The target was a sequence from a plant protein (Pentapetalae) of the leucine-rich repeat domain superfamily. Its binding site comprised a short strand, a phenylalanine-rich helix and the surrounding loops.

Target sequence: MLKLRWTNLSGLVPLFLSQLTNLNFLDLSFNNLTGSITLELAKLTKLGALHLDRNKLIGTIPESFGAFIENDPDLYLSHNRLTGDIPKSLGYIKFTVIDFSRNQLTGDFSMFFWDK

Starting minibinder, 75 residues: MSKELKKLVKKSVKTVLENGYTEIAPLDFVKKKNKKITLYLNLEGETMEVTVDEDGKKRLFIFNLTEENIQHLTQ

A model of the two together, with the target as the first chain:
């Protein structure tokens, strides 16, 4: 597990984190991270939880996050500047907790609630 | 609570009650169709907390409280 909460990180989400493919927990919350969420974070398919909340992240949630179907991590993405539709690929993942609040995300969330 | 938030809450409550939800506690709603859906309107955070219970497995989703997001609960 890797916890870097409240460590005053800035700039982009560090790309080297995607190389740590055995991580079961990653917390980058409460920092000053900017830019888009790197597509390569989806390589962390053993995560049980991913915390990116309370940063300054922009852009969309990557379609590559569909790879998280392998371990169904909890996703904490709140309090950022994320935009666009939530990827349809996330609809197949059995999240226990997901927090999309306090962003500018759009799209039809009914895919999480009802059978298709 | 702001005037805009009060209007949004009133409309949201009307919408979910018209679409098969039952208020089981203040701002706490439940509907059962294929699975059990629980909605809580968190006014302080201005969020909606949706719990989906499927055969004892509970999943929690948290979204902004908006008219558009409330409409997603009505099918």
């Amino acid at each position: 597990m890797l916890k870097l909460r409240w460590t005053n990180l800035s700039g982009l989400v560090p790309l080297f984190l995607s190389q740590l493919t055995n991580l079961n927990f990653l917390d980058l919350s409460f920092n000053n991270l900017t830019g888009s969420i790197t597509l390569e974070l989806a390589k962390l398919t053993k995560l049980g939880a991913l915390h990116l909340d309370r940063n300054k992240l922009i852009g969309t949630i990557p379609e590559s996050f569909g790879a998280f179907i392998e371990n169904d991590p909890d996703l904490y993405l709140s309090h950022n500047r994320l935009t666009g539709d939530i990827p349809k690929s996330l609809g197949y993942i059995k999240f226990t907790v997901i927090d999309f609040s306090r962003n500018q995300l759009t799209g039809d969330f009914s895919m999480f609630f009802w059978d298709k | 609570m702001s005037k805009e938030l009060k209007k949004l809450v009133k409309k949201s409550v009307k919408t979910v009650l018209e679409n098969g939800y039952t208020e089981i506690a203040p701002l706490d709603f439940v509907k059962k169709k294929n699975k059990k859906i629980t909605l809580y309107l968190n006014l302080e955070g201005e969020t909606m907390e949706v719990t989906v219970d499927e055969d004892g497995k509970k999943r929690l989703f948290i979204f902004n409280l908006t008219e558009e997001n409330i409409q997603h609960l009505t099918q």

In the starting model, binder Leu60 and Ile62, in strand 5, formed backbone hydrogen bonds along the target between Thr96 and Ser101. Binder side chains met target Ile98, Phe100, Phe109, Phe112, Phe113 and Trp114. Below, all residues numbered above 75 are the target's and the rest are the binder's. Every structure and effect described here was computed, and none was measured.

The first variant, Arg59Leu/Phe61Ile, was predicted to bind far worse than the starting design. In strand 5, Arg59 had hydrogen-bonded to the backbone of target Phe112, while Phe61 lay against Ile98, Phe112 and Phe113. The variant could not be placed reliably on the target. Loss of either the guanidinium group or the aromatic ring could have been responsible.

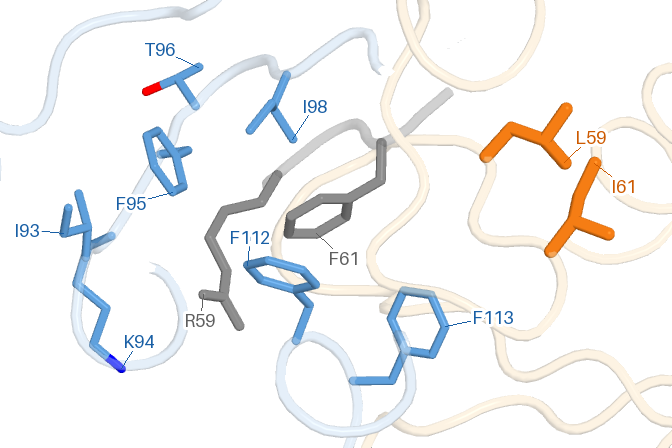
Arg59Leu/Phe61Ile laid onto the earlier pose near target Phe95, Ile98, Phe112 and Phe113, with old side chains gray, new ones orange and target residues blue. Only one of the repeated predictions is pictured each time, with dashes for its possible hydrogen bonds; a bond that most other predictions lack is treated as absent in the text.

Lys31Ala, in strand 2, underperformed the starting design in silico. The lysine had rested against target Trp114, whereas alanine made no lasting contact, probably being too short to reach the indole. Contacts also shifted elsewhere, with binder Phe63 leaving Phe113.

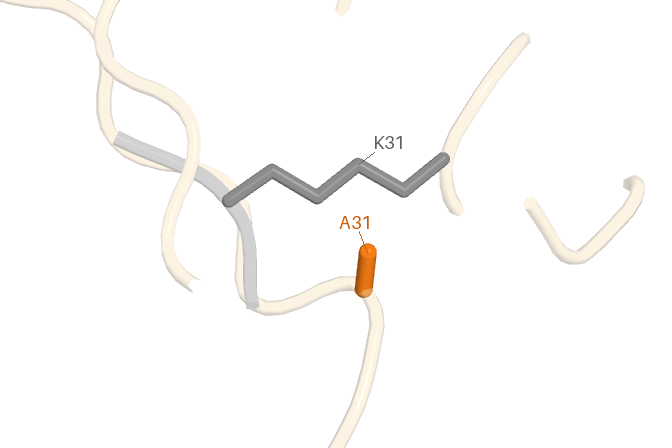
Lys31Ala, with the old binder laid onto the new pose and no target residue near enough to draw.

With Asp55Gly/His72Tyr, the modelled interaction got stronger, making this the best design so far. Loop position 55 had no steady contact before or after. In helix 2, His72 had hydrogen-bonded to the backbone of target Gly107 and Phe109. Tyrosine gave up those bonds but lay against Gly107 as well as Asp108 and Phe109. Its larger ring may have covered this surface better, although glycine could also have eased the binder's loop.

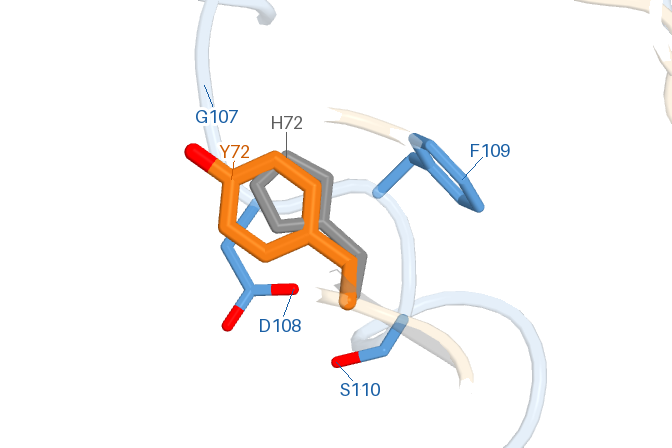
His72Tyr beside target Gly107, Asp108, Phe109 and Ser110.

On this new background, Lys58Pro had a strongly negative predicted effect. Both residues only grazed target Thr96, and binder Ile37 lost its contact with Trp114. Proline lacks an amide hydrogen and restricts the backbone, so it plausibly disturbed strand 5 just ahead of the segment paired with the target.

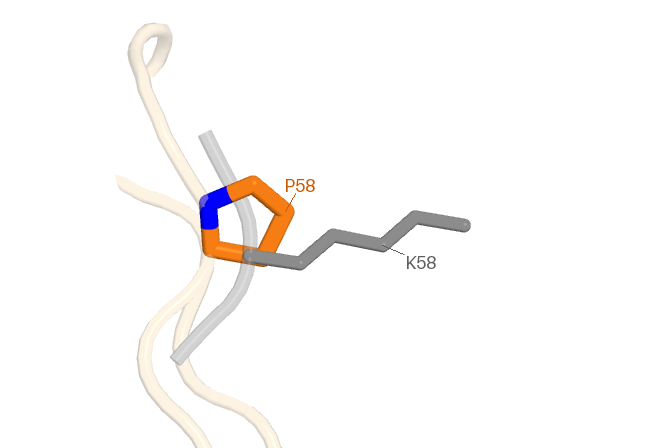
Lys58Pro, with no target residue within drawing distance.

Asp28Glu, in strand 2, was predicted to bind better and was carried forward. Neither acidic side chain engaged the target steadily. A backbone hydrogen bond from binder Gly45 to target Arg102, lost with Asp55Gly/His72Tyr, reappeared, but the contacts offered no direct explanation for the gain.

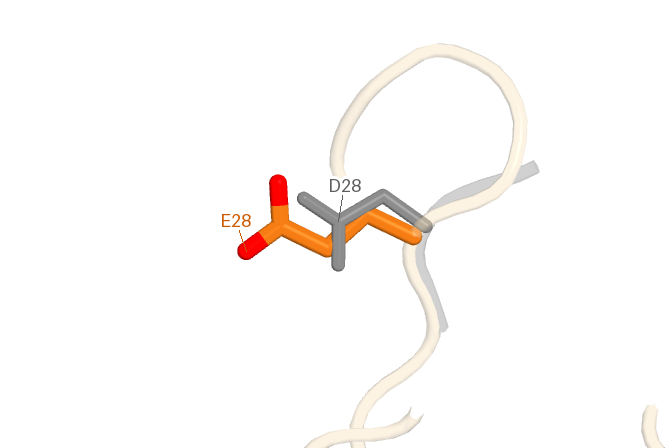
Asp28Glu, with no target residue close enough to be shown.

Leu39Gln, in strand 3, outperformed the best design so far in silico and was also kept. Leucine had made no lasting contact, while glutamine brushed target Phe113 and Asp115. Salt bridges appeared from binder Lys33 to Asp115 and from Glu54 to Lys94, and Ile37 settled against Asp115, although Lys35 and Gly45 lost hydrogen bonds. A polar amide may have suited this charged margin, acting mostly through its neighbours.

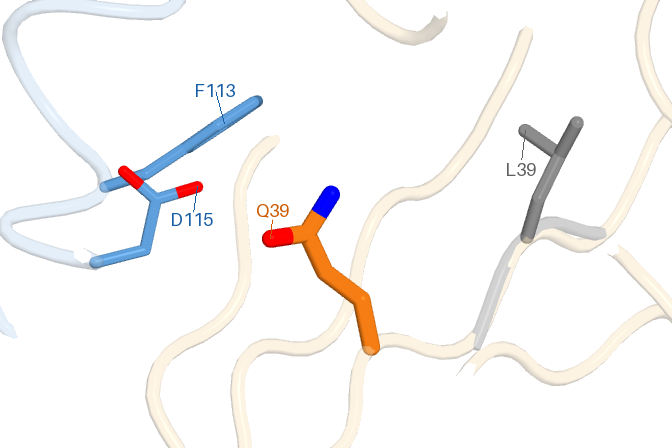
Leu39Gln near target Phe113 and Asp115, with the old binder laid onto the new pose.

Arg59Tyr made the modelled interaction much weaker. By this stage, the arginine lay along target Lys94 and Thr96 and hydrogen-bonded to the backbone of Phe95, Phe112 and Phe113. With tyrosine, no dependable binding arrangement emerged. A rigid phenol presumably could not replace a flexible side chain donating hydrogen bonds in several directions.

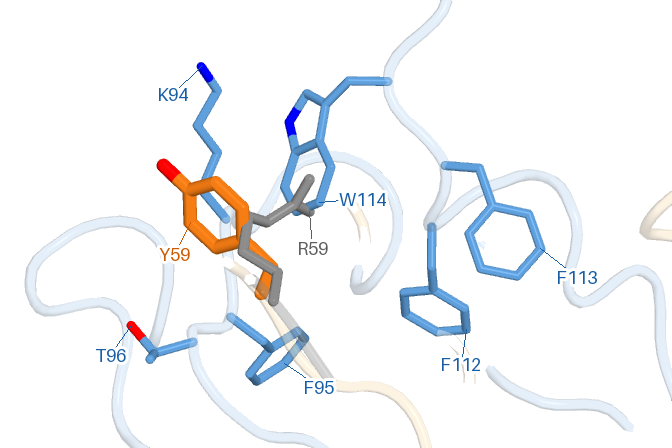
Arg59Tyr with target Lys94, Phe95, Thr96, Phe112 and Phe113.

Thr47Ser/Phe61Arg was expected to hurt binding severely. In strand 4, serine kept only a trace of the threonine's contact with target Ser101. Arg61 still touched Ile98 and Phe112 and bonded to the Phe95 backbone, but it lost Phe113, and Arg59 lost its bonds to Phe95 and Phe112. A charge among these nonpolar groups, next to another arginine, was probably costly.

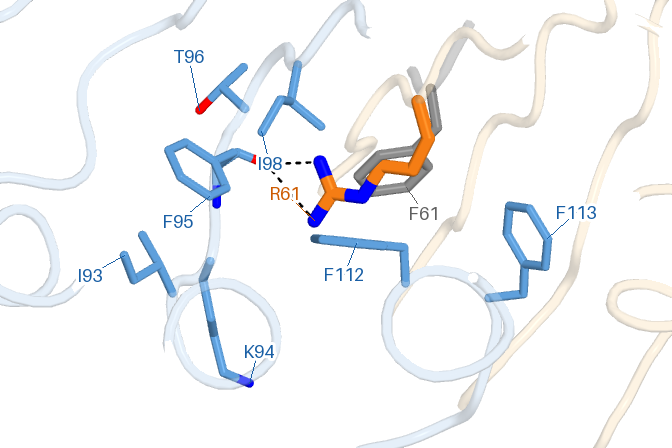
Phe61Arg among target Phe95, Ile98, Phe112 and Phe113.

Gln39Glu/Phe63Met underperformed by a wide margin in silico. In strand 5, Phe63 had spanned target Ile98, Phe100, Phe109 and Phe112, of which methionine retained only Phe109. Glu39 no longer reached Asp115, and the salt bridges of Lys33 and Glu54 disappeared. Poorer hydrophobic filling and repulsion between acids were both plausible causes.

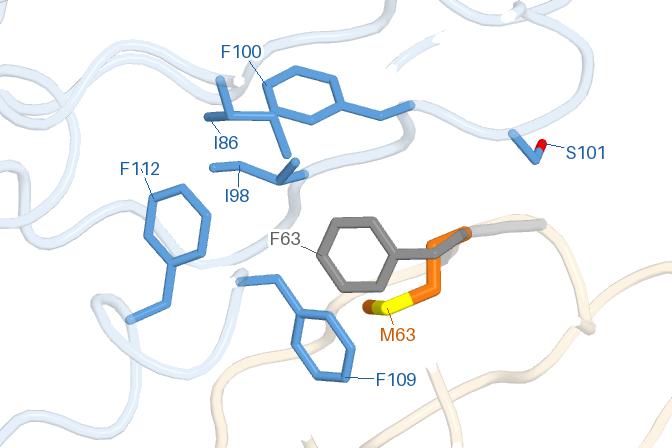
Phe63Met with target Ile98, Phe100, Phe109 and Phe112.

For Tyr72Lys, the predicted effect was negative. Lysine stayed against target Asp108 but lost the tyrosine's contacts with Gly107 and Phe109. This surface appeared to favor a broad ring over a complementary charge.

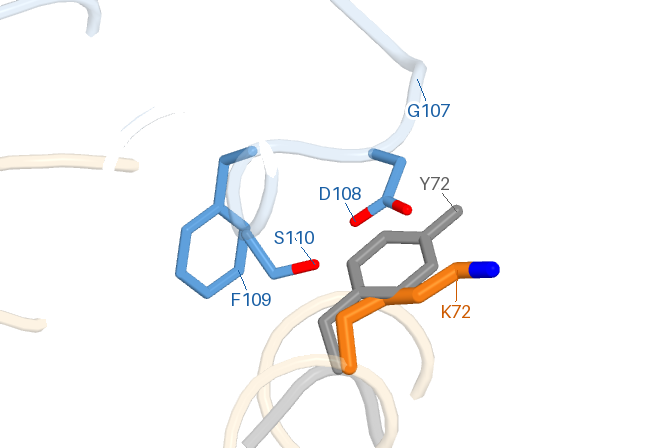
Tyr72Lys beside target Gly107, Asp108 and Phe109.

Arg59Ile/Phe63Tyr was predicted to bind far worse, and its position on the target was uncertain. Isoleucine could not supply the arginine's hydrogen bonds to the target backbone, while tyrosine added a hydroxyl to a ring that had sat in nonpolar surroundings. Their separate contributions were unresolved, though the result resembled those of the earlier variants lacking Arg59.

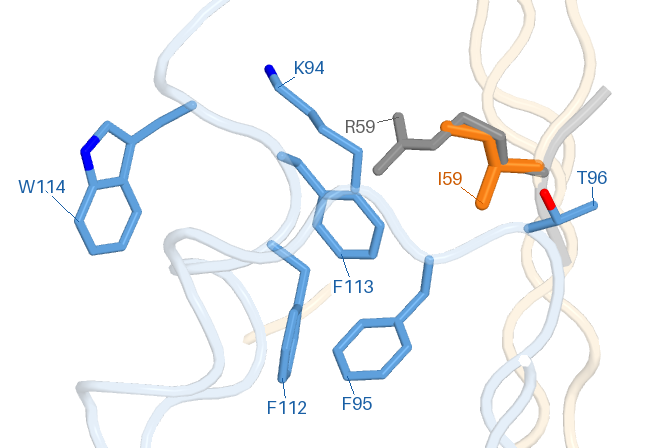
Arg59Ile with target Lys94, Phe95, Phe112 and Phe113.

The modelled interaction also became much weaker with Phe61Leu/Tyr72Gln. Leucine touched the same target residues as phenylalanine, and glutamine formed hydrogen bonds to the backbone of Gly107, Phe109 and Ser110, but the Lys33 and Glu54 salt bridges were lost. The added bonds apparently did not compensate for these losses or for the removal of aromatic surface.

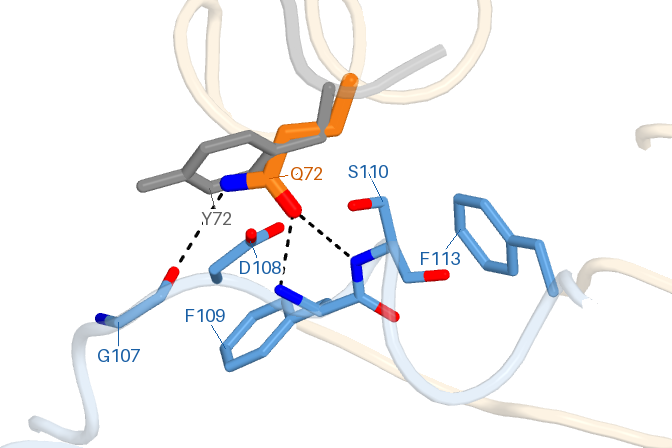
Tyr72Gln near target Gly107, Asp108, Phe109 and Ser110.

Ile37Thr/Phe61Tyr was expected to hurt binding. In strand 3, threonine scarcely reached target Asp115, against which isoleucine had rested. Tyr61 kept the ring's contacts and bonded to the Phe95 backbone, but Arg59 lost its bonds to Phe112 and Phe113, and Lys33 lost its salt bridge. The new hydroxyl may have unsettled the neighbouring arginine.

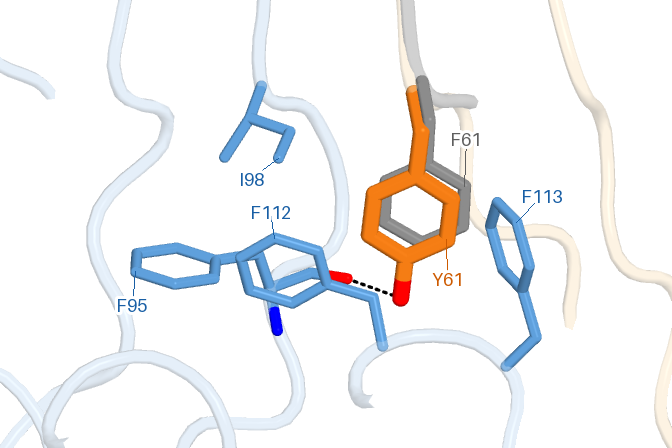
Phe61Tyr among target Phe95, Ile98, Phe112 and Phe113.

Glu46Met, a loop replacement, had a large negative predicted effect. Glutamate had lightly touched target Arg102, and methionine made no steady contact. Binder Thr47 left Ser101, and Lys35 replaced Lys33 as the partner of Asp115. Lost attraction to Arg102 might have contributed, but so faint a contact did not explain the size of the effect.

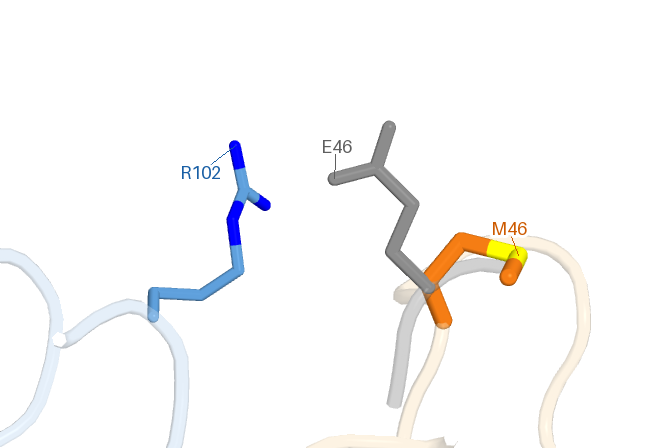
Glu46Met near target Arg102.

Phe61Tyr alone was predicted to bind far worse than the best design so far. The ring still met target Ile98, Phe112 and Phe113, yet the Lys33 and Glu54 salt bridges vanished and binder Met48 left Phe109. The site seemed to accommodate even an added hydroxyl poorly, and Ile37Thr may have softened that penalty in the earlier pair.

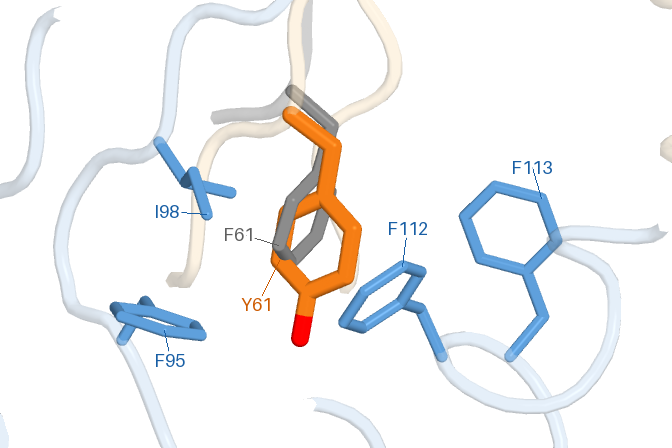
Phe61Tyr as a single replacement, with target Phe95, Ile98, Phe112 and Phe113.

Thr47Ser alone left predicted binding essentially unchanged and was not adopted. Removing the methyl group loosened the contact with target Ser101, which seemingly mattered little. This pointed to Phe61Arg as the main liability in Thr47Ser/Phe61Arg.

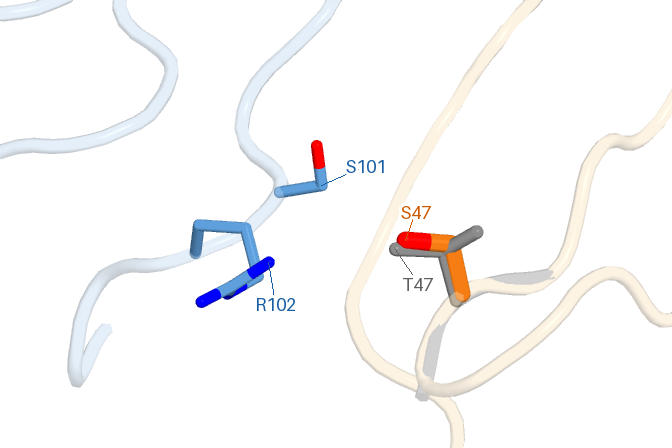
Thr47Ser beside target Ser101 and Arg102.

Leu60Lys, in strand 5, underperformed in silico. Its backbone hydrogen bonds with target Thr96 and Ile98 persisted, but Asp115 lost its salt bridge to Lys33 and its contact with Ile37. The local contacts did not account for the result, though lysine may have been less suited to lying near the nonpolar Val97.

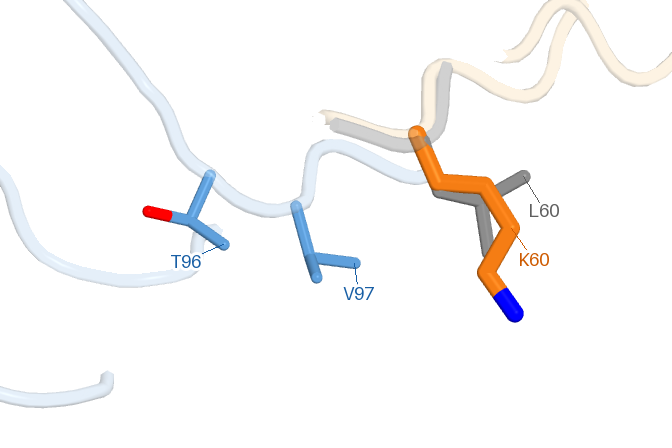
Leu60Lys beside target Thr96 and Val97.

The best design overall carried Asp28Glu/Leu39Gln/Asp55Gly/His72Tyr. It was predicted to bind far better than the starting design, and its interface was modelled with confidence.

Final sequence: MSKELKKLVKKSVKTVLENGYTEIAPLEFVKKKNKKITQYLNLEGETMEVTVDEGGKKRLFIFNLTEENIQYLTQ

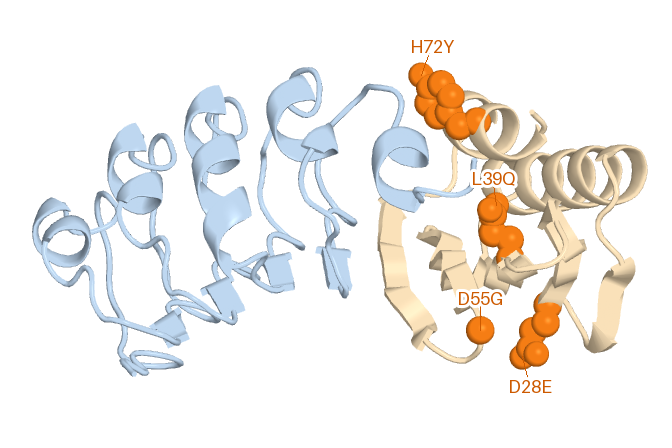
The final complex, with the target pale blue, the binder pale orange and side chains differing from the start as orange spheres.

The predictions favored a binder that paired with the target's strand through the backbone of Leu60 and Ile62 and covered its hydrophobic patch with phenylalanines at 61 and 63, supported by Met48, Val50, Val52 and Leu73. They also favored arginine at 59 to bond with the target backbone, and tyrosine at 72 to lie across Gly107 to Phe109. At the margins, the preferred residues were glutamine at 39 and glutamate at 28 and 46, with Lys33 and Glu54 opposite target Asp115 and Lys94. The changes to avoid, by these predictions, were proline at 58, lysine at 60 or 72, alanine at 31, methionine at 46, and replacement of Arg59 or Phe61. The same probably held for Phe63, although it was only altered alongside other residues.